Mutations in a minibinder against SsrA-binding protein

The target is SsrA-binding protein from the Parcubacteria group.

Target sequence: MSLIENKKAGLRFEILETFTAGLELAGHEVKALRAKHGALNGARVIVRGAEAYIVGMTVPPYQAANTPASYDPERTRKLLLKKSEIAELLDAESKKGLTVVPLEVYNAGRYLKVKVAIVRGKNKADKRESMKRLEDKKDADRLMRQK

Starting binder sequence: DGESAKAYELYMAIYLEAQQNHDVLSDLAVKIMDAKIAGDKKDYKKFKKKFDKKFAKFAKAKLAQ

Predicted complex (target, then binder):
């Protein structure tokens, strides 16, 4: 059962390969995520020191009064993957135009898991945005002339 | 205290909504993380400043409802 999704990932990225990862969480973070409280927008997966991490994932305190004052909702979190999978992610991270993103956090029985993807940026989104800006400029020029 | 906890919870709910549902704020959040990972301090500062300004306006509008 999906809990939180990277809603705009499909608009931003072409998915090349996917992986399933475990996620190291504190108990209150599990409660927050099971309540569907969290965000993956802008989150990335990075490899450092032969371990994989998710950065930029937001998990709010489940109950702020019962959460340590030092808790950072955007703290770096460790992903649990096989060594061969971590090596694939590291290789992708080194290649121009590729990045690694989380797609969703979901319930896998007693545990929460993360669907992770190697992705490429979509040139069509950049092209569409550029064309929209050109169209907006043309509309403004027409309006200025049609007084 | 309990007032501070409630204010923080409201802030976080608005922040999550902005990241998920506001086109401009969600795009800025992506650019901020890309700049952070790339070590691009100039772009990070630029996009963070834009995000904070637009988020303040978004949050003010949400609180007025």
């Amino acid at each position: 059962m999906s809990l939180i999704e990277n809603k705009k990932a499909g608009l931003r990225f072409e998915i090349l390969e996917t992986f399933t990862a475990g996620l190291e969480l504190a108990g209150h973070e599990v409660k927050a995520l099971r309540a569907k409280h969290g965000a993956l927008n802008g989150a990335r997966v990075i490899v450092r020191g032969a371990e994989a991490y998710i950065v930029g994932m937001t998990v709010p305190p489940y109950q702020a009064a019962n959460t340590p004052a030092s808790y950072d909702p955007e703290r770096t979190r460790k992903l649990l993957l096989k060594k061969s999978e971590i090596a694939e992610l590291l290789d992708a991270e080194s290649k121009k135009g590729l990045t690694v993103v989380p797609l969703e956090v979901y319930n896998a029985g007693r545990y929460l898991k993360v669907k992770v993807a190697i992705v490429r940026g979509k040139n069509k989104a950049d092209k569409r945005e550029s064309m929209k800006r050109l169209e907006d400029k043309k509309d403004a020029d027409r309006l200025m002339r049609q007084k | 205290d309990g007032e501070s906890a409630k204010a923080y919870e409201l802030y976080m709910a608005i922040y999550l909504e902005a990241q998920q549902n506001h086109d401009v704020l969600s795009d800025l959040a992506v650019k901020i993380m890309d700049a952070k990972i790339a070590g691009d301090k100039k772009d990070y500062k630029k996009f963070k400043k834009k995000f904070d300004k637009k988020f303040a306006k978004f949050a003010k509008a949400k609180l007025a409802q």

All structures and binding outcomes here are computed predictions, and none comes from an assay.

The first variant is E9K, in the binder's first helix, and it is predicted to impair binding severely. In the starting design, which is the incumbent, Glu9 lies against the target's Ala64 and hydrogen-bonds to its backbone. With lysine, the complex cannot be modeled reliably. A carboxylate can accept a hydrogen bond from a backbone amide and a lysine amine cannot, so the loss of that bond is a plausible cause.

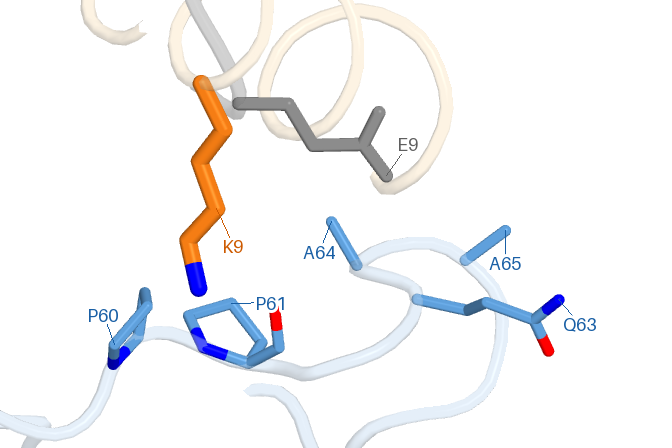
E9K laid onto the incumbent's pose near target Pro61, Ala64 and Ala65, with the old side chain gray, the new one orange and target residues blue. These views use one predicted model apiece and draw its polar contacts as dashes; the text goes by what most predictions agree on, which may be fewer bonds.

Where D27H is made, in the second helix, the binder's predicted affinity falls steeply. Asp27 forms a salt bridge with the target's Arg12, whereas the histidine variant has no dependable placement on the target. Histidine is bulkier and mostly neutral, and probably cannot replace a negative charge beside the arginine.

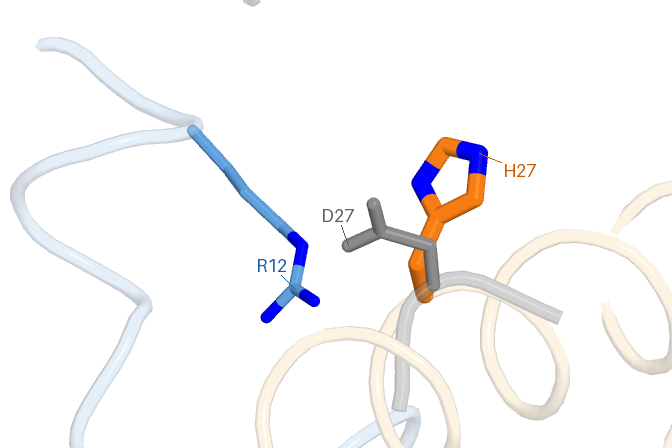
D27H laid onto the incumbent's pose, beside target Arg12.

The Y8L variant is much impaired in modeled binding. Tyr8, on the first helix, rests against the target's Pro61, and with leucine the binding geometry becomes uncertain. Aromatic faces pair well with proline rings, which suggests that a smaller aliphatic group is not enough here, even though it is hydrophobic.

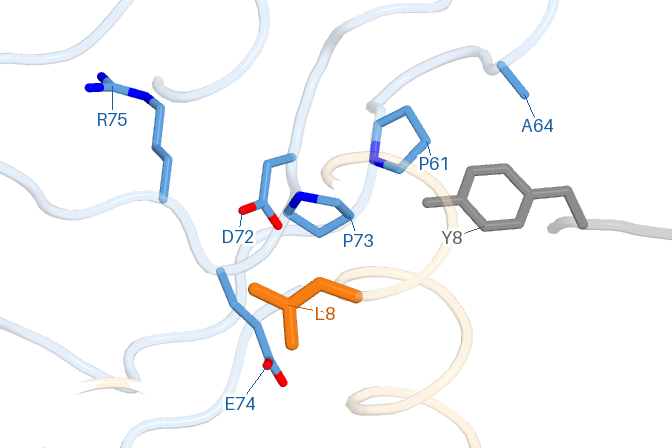
Y8L superposed on the incumbent's pose, near target Pro61, Ala64 and Pro73.

The M33W change hurts predicted binding. Met33, on the second helix, covers the target's Gly42, Val55 and Gly56. Tryptophan keeps Gly56 and reaches Glu74 but leaves the other two, and the binder's Ser26 loses its hydrogen bonds to target Lys8 and Asn41. A flexible methionine can mold itself to a glycine-lined surface, while the rigid indole seems to disturb the seating of the helix.

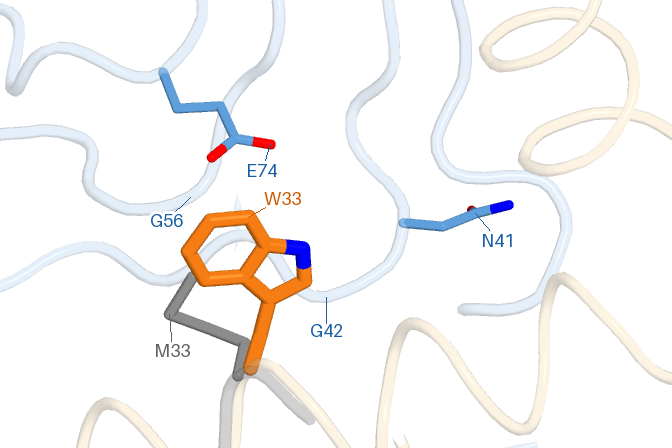
M33W with the old binder laid onto the new pose, near target Gly42, Gly56 and Glu74.

For the D23E variant, the computed strength of binding shrinks drastically. Asp23, early in the second helix, makes a salt bridge with the target's Lys8. Glutamate keeps the charge and adds only a methylene, yet no trustworthy complex emerges. Charge alone appears insufficient, and the position of the carboxylate may matter too.

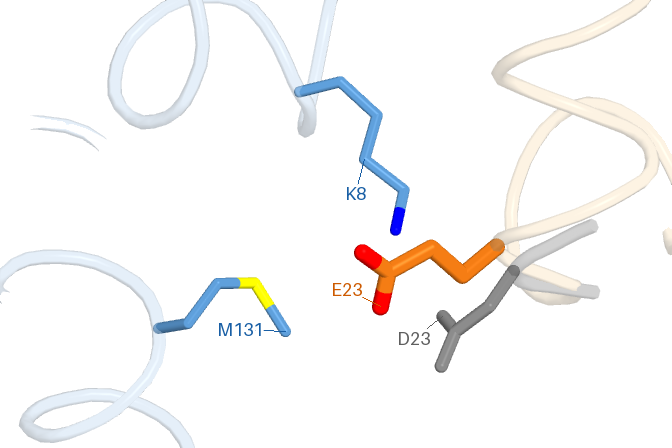
D23E beside target Lys8 and Met131.

Next comes E9W, which appears in the model to impair binding. Glutamate's hold on target Ala64 gives way to tryptophan contacts with target His37, Pro61 and Tyr62, while the binder's Ala5 comes away from Ala64 and Ala65. The ring finds new surface, which may explain why it costs less than lysine, but that does not seem to repay the lost grip on the alanine-bearing loop.

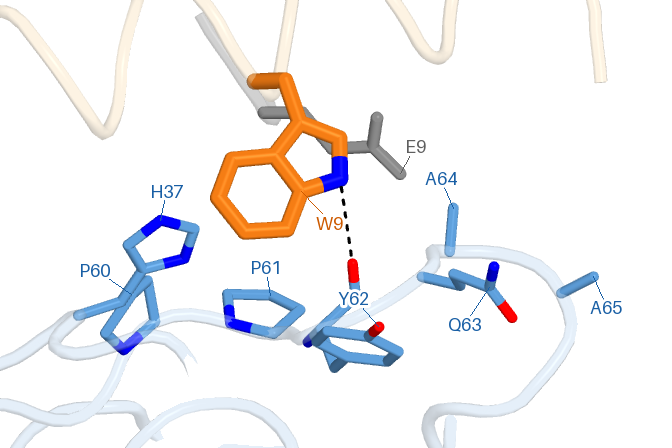
E9W among target His37, Pro61, Tyr62, Ala64 and Ala65.

With A5G, expected affinity drops sharply. Ala5, near the start of the first helix, sits against the target's Ala64 and Ala65, and the glycine variant cannot be placed with any assurance. Glycine removes the contacting methyl group and also favors a helix less, so either effect could be responsible.

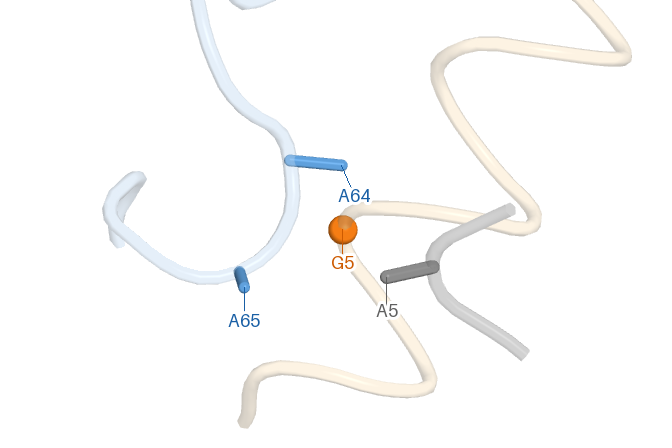
A5G overlaid on the incumbent's pose, facing target Ala64 and Ala65.

The E9D variant is heavily impaired in predicted binding. Aspartate retains the charge of Glu9, but the model no longer settles on a credible complex. Being a methylene shorter, it may fail to reach the backbone of target Ala64. Together with the lysine and tryptophan results, this points to a need for a hydrogen-bond acceptor at the right distance.

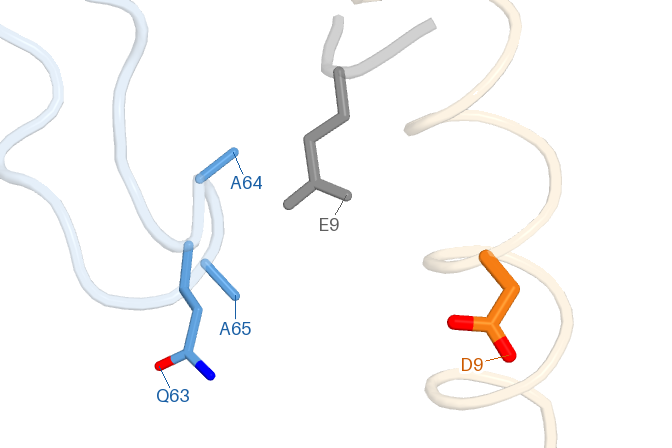
E9D overlaid on the incumbent's pose, near target Gln63, Ala64 and Ala65.

The E9V change badly hurts modeled binding. Valine gives up glutamate's contacts with target Ala64 and only grazes Pro61. The binder's Ala5 also loses target Ala65, and its Tyr15 no longer lies against target Glu74. A new salt bridge from binder Asp27 to target Lys8 does not rescue the variant. Short and nonpolar, valine offers neither the hydrogen bond nor tryptophan's broad surface, and the first helix seems to loosen as a result.

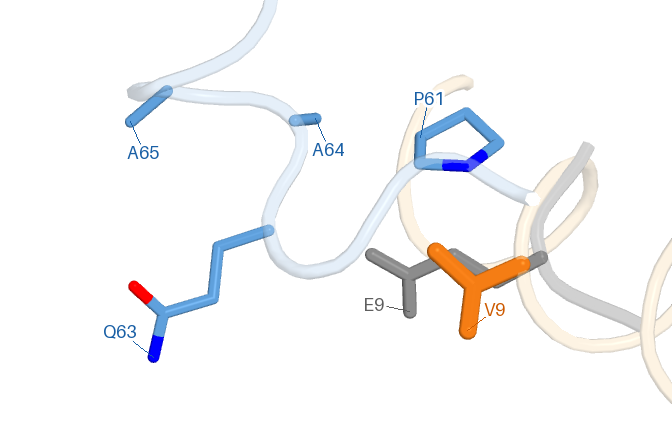
E9V near target Pro61, Ala64 and Ala65.

For A5V, the predicted strength of binding shrinks greatly. Where alanine fits against the target's Ala64 and Ala65, valine leaves the arrangement of the complex in doubt. Its branched side chain may crowd that loop, and like glycine it is a poorer helix former than alanine. With both a smaller and a larger residue faring badly, the position looks narrowly suited to alanine.

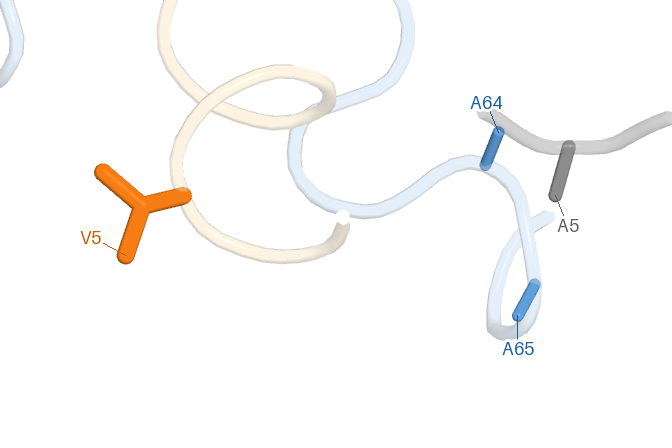
A5V laid onto the incumbent's pose, facing target Ala64 and Ala65.

The next mutation is Q19L, and it appears to leave modeled binding about the same. Gln19, late in the first helix, hydrogen-bonds to the target's Thr58 and, through a backbone interaction, to Asn41. Leucine keeps the backbone bond and exchanges the Thr58 bond for a nonpolar contact with target Ala39. The exchange may be roughly even, or the side chain may contribute little. The incumbent keeps Gln19.

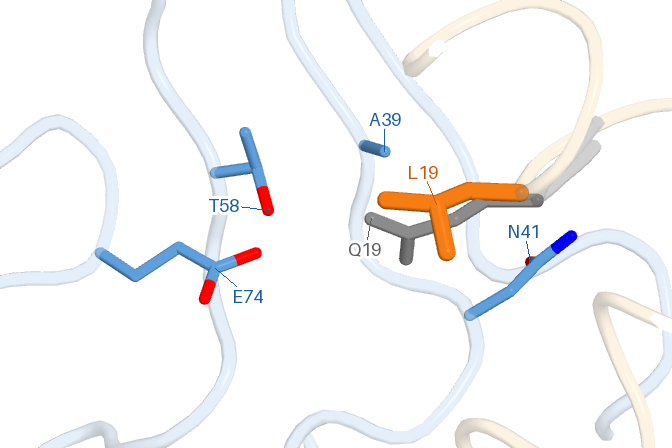
Q19L among target Ala39, Asn41 and Thr58.

Where D23N is made, computed affinity plunges. Asparagine is close to aspartate in size but has no charge to sustain the salt bridge with target Lys8, and the binder's position becomes unreliable. Since glutamate also fares badly, the site probably needs both the negative charge and the short side chain.

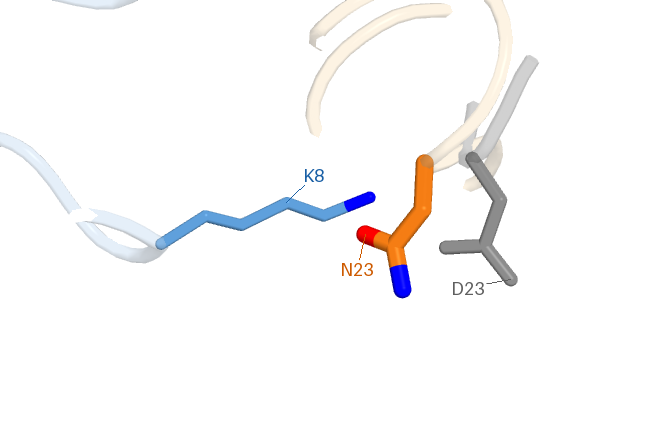
D23N superposed on the incumbent's pose, beside target Lys8.

The S26Q variant is improved in predicted binding. Ser26, on the second helix, hydrogen-bonds to the target's Lys8 and has a backbone hydrogen bond with Asn41. Glutamine preserves both and also lies along those two residues. Elsewhere, binder Leu16 gains target His37, binder Gln19 swaps its backbone bond with Asn41 for a side-chain bond, and binder Val30 loses target Gly42. The longer side chain likely fills space that serine leaves open without sacrificing polar interactions. S26Q is carried forward as the new incumbent.

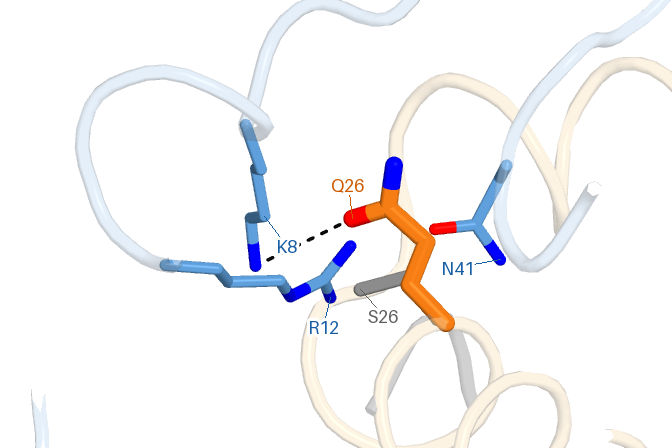
S26Q among target Lys8, Arg12 and Asn41.

The Q26D change, made on that incumbent, greatly hurts predicted binding. Aspartate still touches target Lys8 and Asn41, hydrogen-bonds to Asn41 and forms salt bridges with Lys8 and Arg12. However, the backbone bond with Asn41 is gone, as is the bond from binder Gln19 to that residue. The contacts look attractive and do not readily explain so large a loss. One possibility is that another acid between binder Asp23 and Asp27 competes for their partners and is costly to bury, a problem neither serine nor glutamine would have.

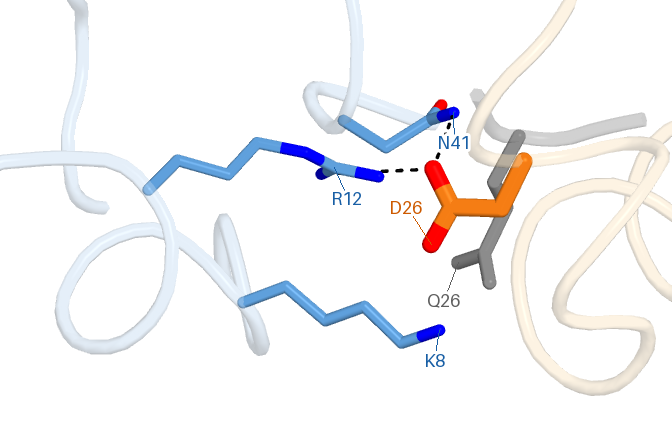
Q26D among target Lys8, Arg12 and Asn41.

For the I37V variant, the expected strength of binding shrinks. Ile37, farther along the second helix, leans on the target's Arg44 in the incumbent, whereas valine makes no consistent contact with the target. Isoleucine's extra carbon is probably what lets it reach the strand surface there.

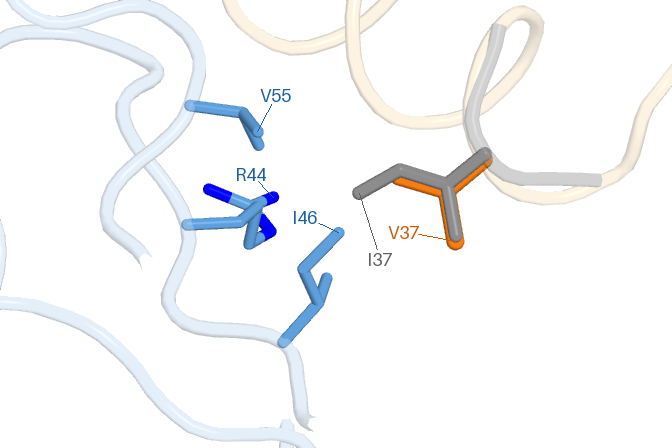
I37V facing target Arg44, Ile46 and Val55.

The model next takes V30N, which appears to impair binding severely. In the incumbent, Val30 of the second helix only brushes the target's Arg12, Asn41, Gly42 and Arg44, yet asparagine leaves no convincing bound structure. Such light contacts do not account for the effect. A polar amide may be poorly satisfied in this sheltered spot, or it may weaken the helix.

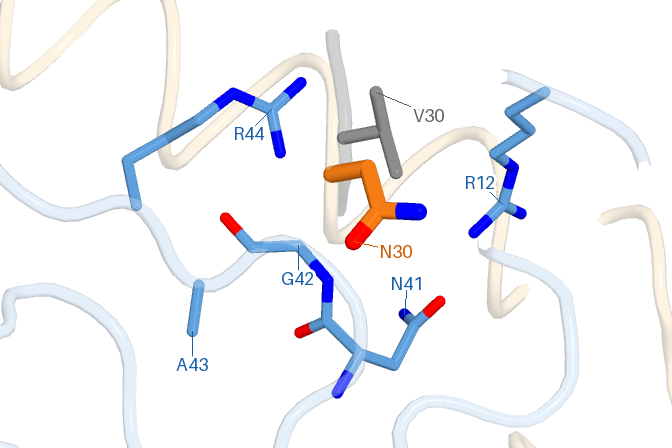
V30N laid onto the incumbent's pose, near target Arg12, Asn41, Gly42 and Arg44.

Where A29K is made, the binder's predicted affinity climbs. Ala29, on the second helix, makes only glancing contact with the target's Asn41. Lysine extends to a hydrogen bond with the backbone of target Gly56 and a salt bridge with Glu74. Binder Met33 also gains contact with Gly56, and binder Ile37 with target Ile46. A long side chain ending in an amine suits a backbone carbonyl and a nearby acid, and it may help seat the rest of the helix. A29K is carried forward.

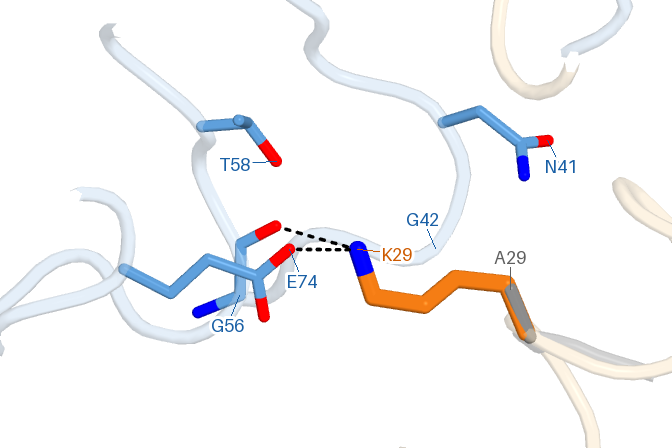
A29K near target Asn41, Gly56 and Glu74.

The best design overall is S26Q+A29K. It is predicted to bind far better than the starting design, and its interface is modeled with confidence.

Final binder sequence: DGESAKAYELYMAIYLEAQQNHDVLQDLKVKIMDAKIAGDKKDYKKFKKKFDKKFAKFAKAKLAQ

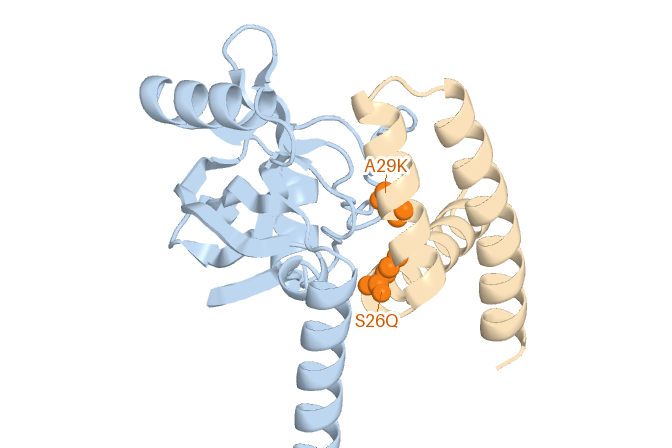
The final complex, with the target pale blue, the binder pale orange and the side chains changed by S26Q+A29K as orange spheres.

On the binder's first helix, the predictions favor a close fit to the target loop from Pro61 to Ala65: alanine at position 5, the aromatic tyrosine at 8 over Pro61, and glutamate at 9 to reach the Ala64 backbone. Position 19 accepts glutamine or leucine, at least in the starting design. Binder Met12, Tyr15, Leu16 and Gln20 also line the interface, but no variant tests them.

On the second helix, the predictions favor aspartates at 23 and 27, opposite target Lys8 and Arg12, with a neutral glutamine at 26 against Lys8 and Asn41. Position 29 benefits from a lysine that reaches target Gly56 and Glu74. Nonpolar residues are preferred beyond it: valine at 30, flexible methionine at 33 over target Gly42, Val55 and Gly56, and isoleucine at 37 against target Arg44, Ile46 and Val55. Binder Asp34 pairs with target Arg44, though its contribution is untested.

The predictions argue against resizing or neutralizing the key acids, adding an acid at 26, making 30 polar, putting a bulky ring at 33, or trimming 8 or 37. Even conservative swaps are costly at the established contacts. Both predicted gains come from lengthening a small residue into a polar one that reaches more of the target while leaving the main anchors in place.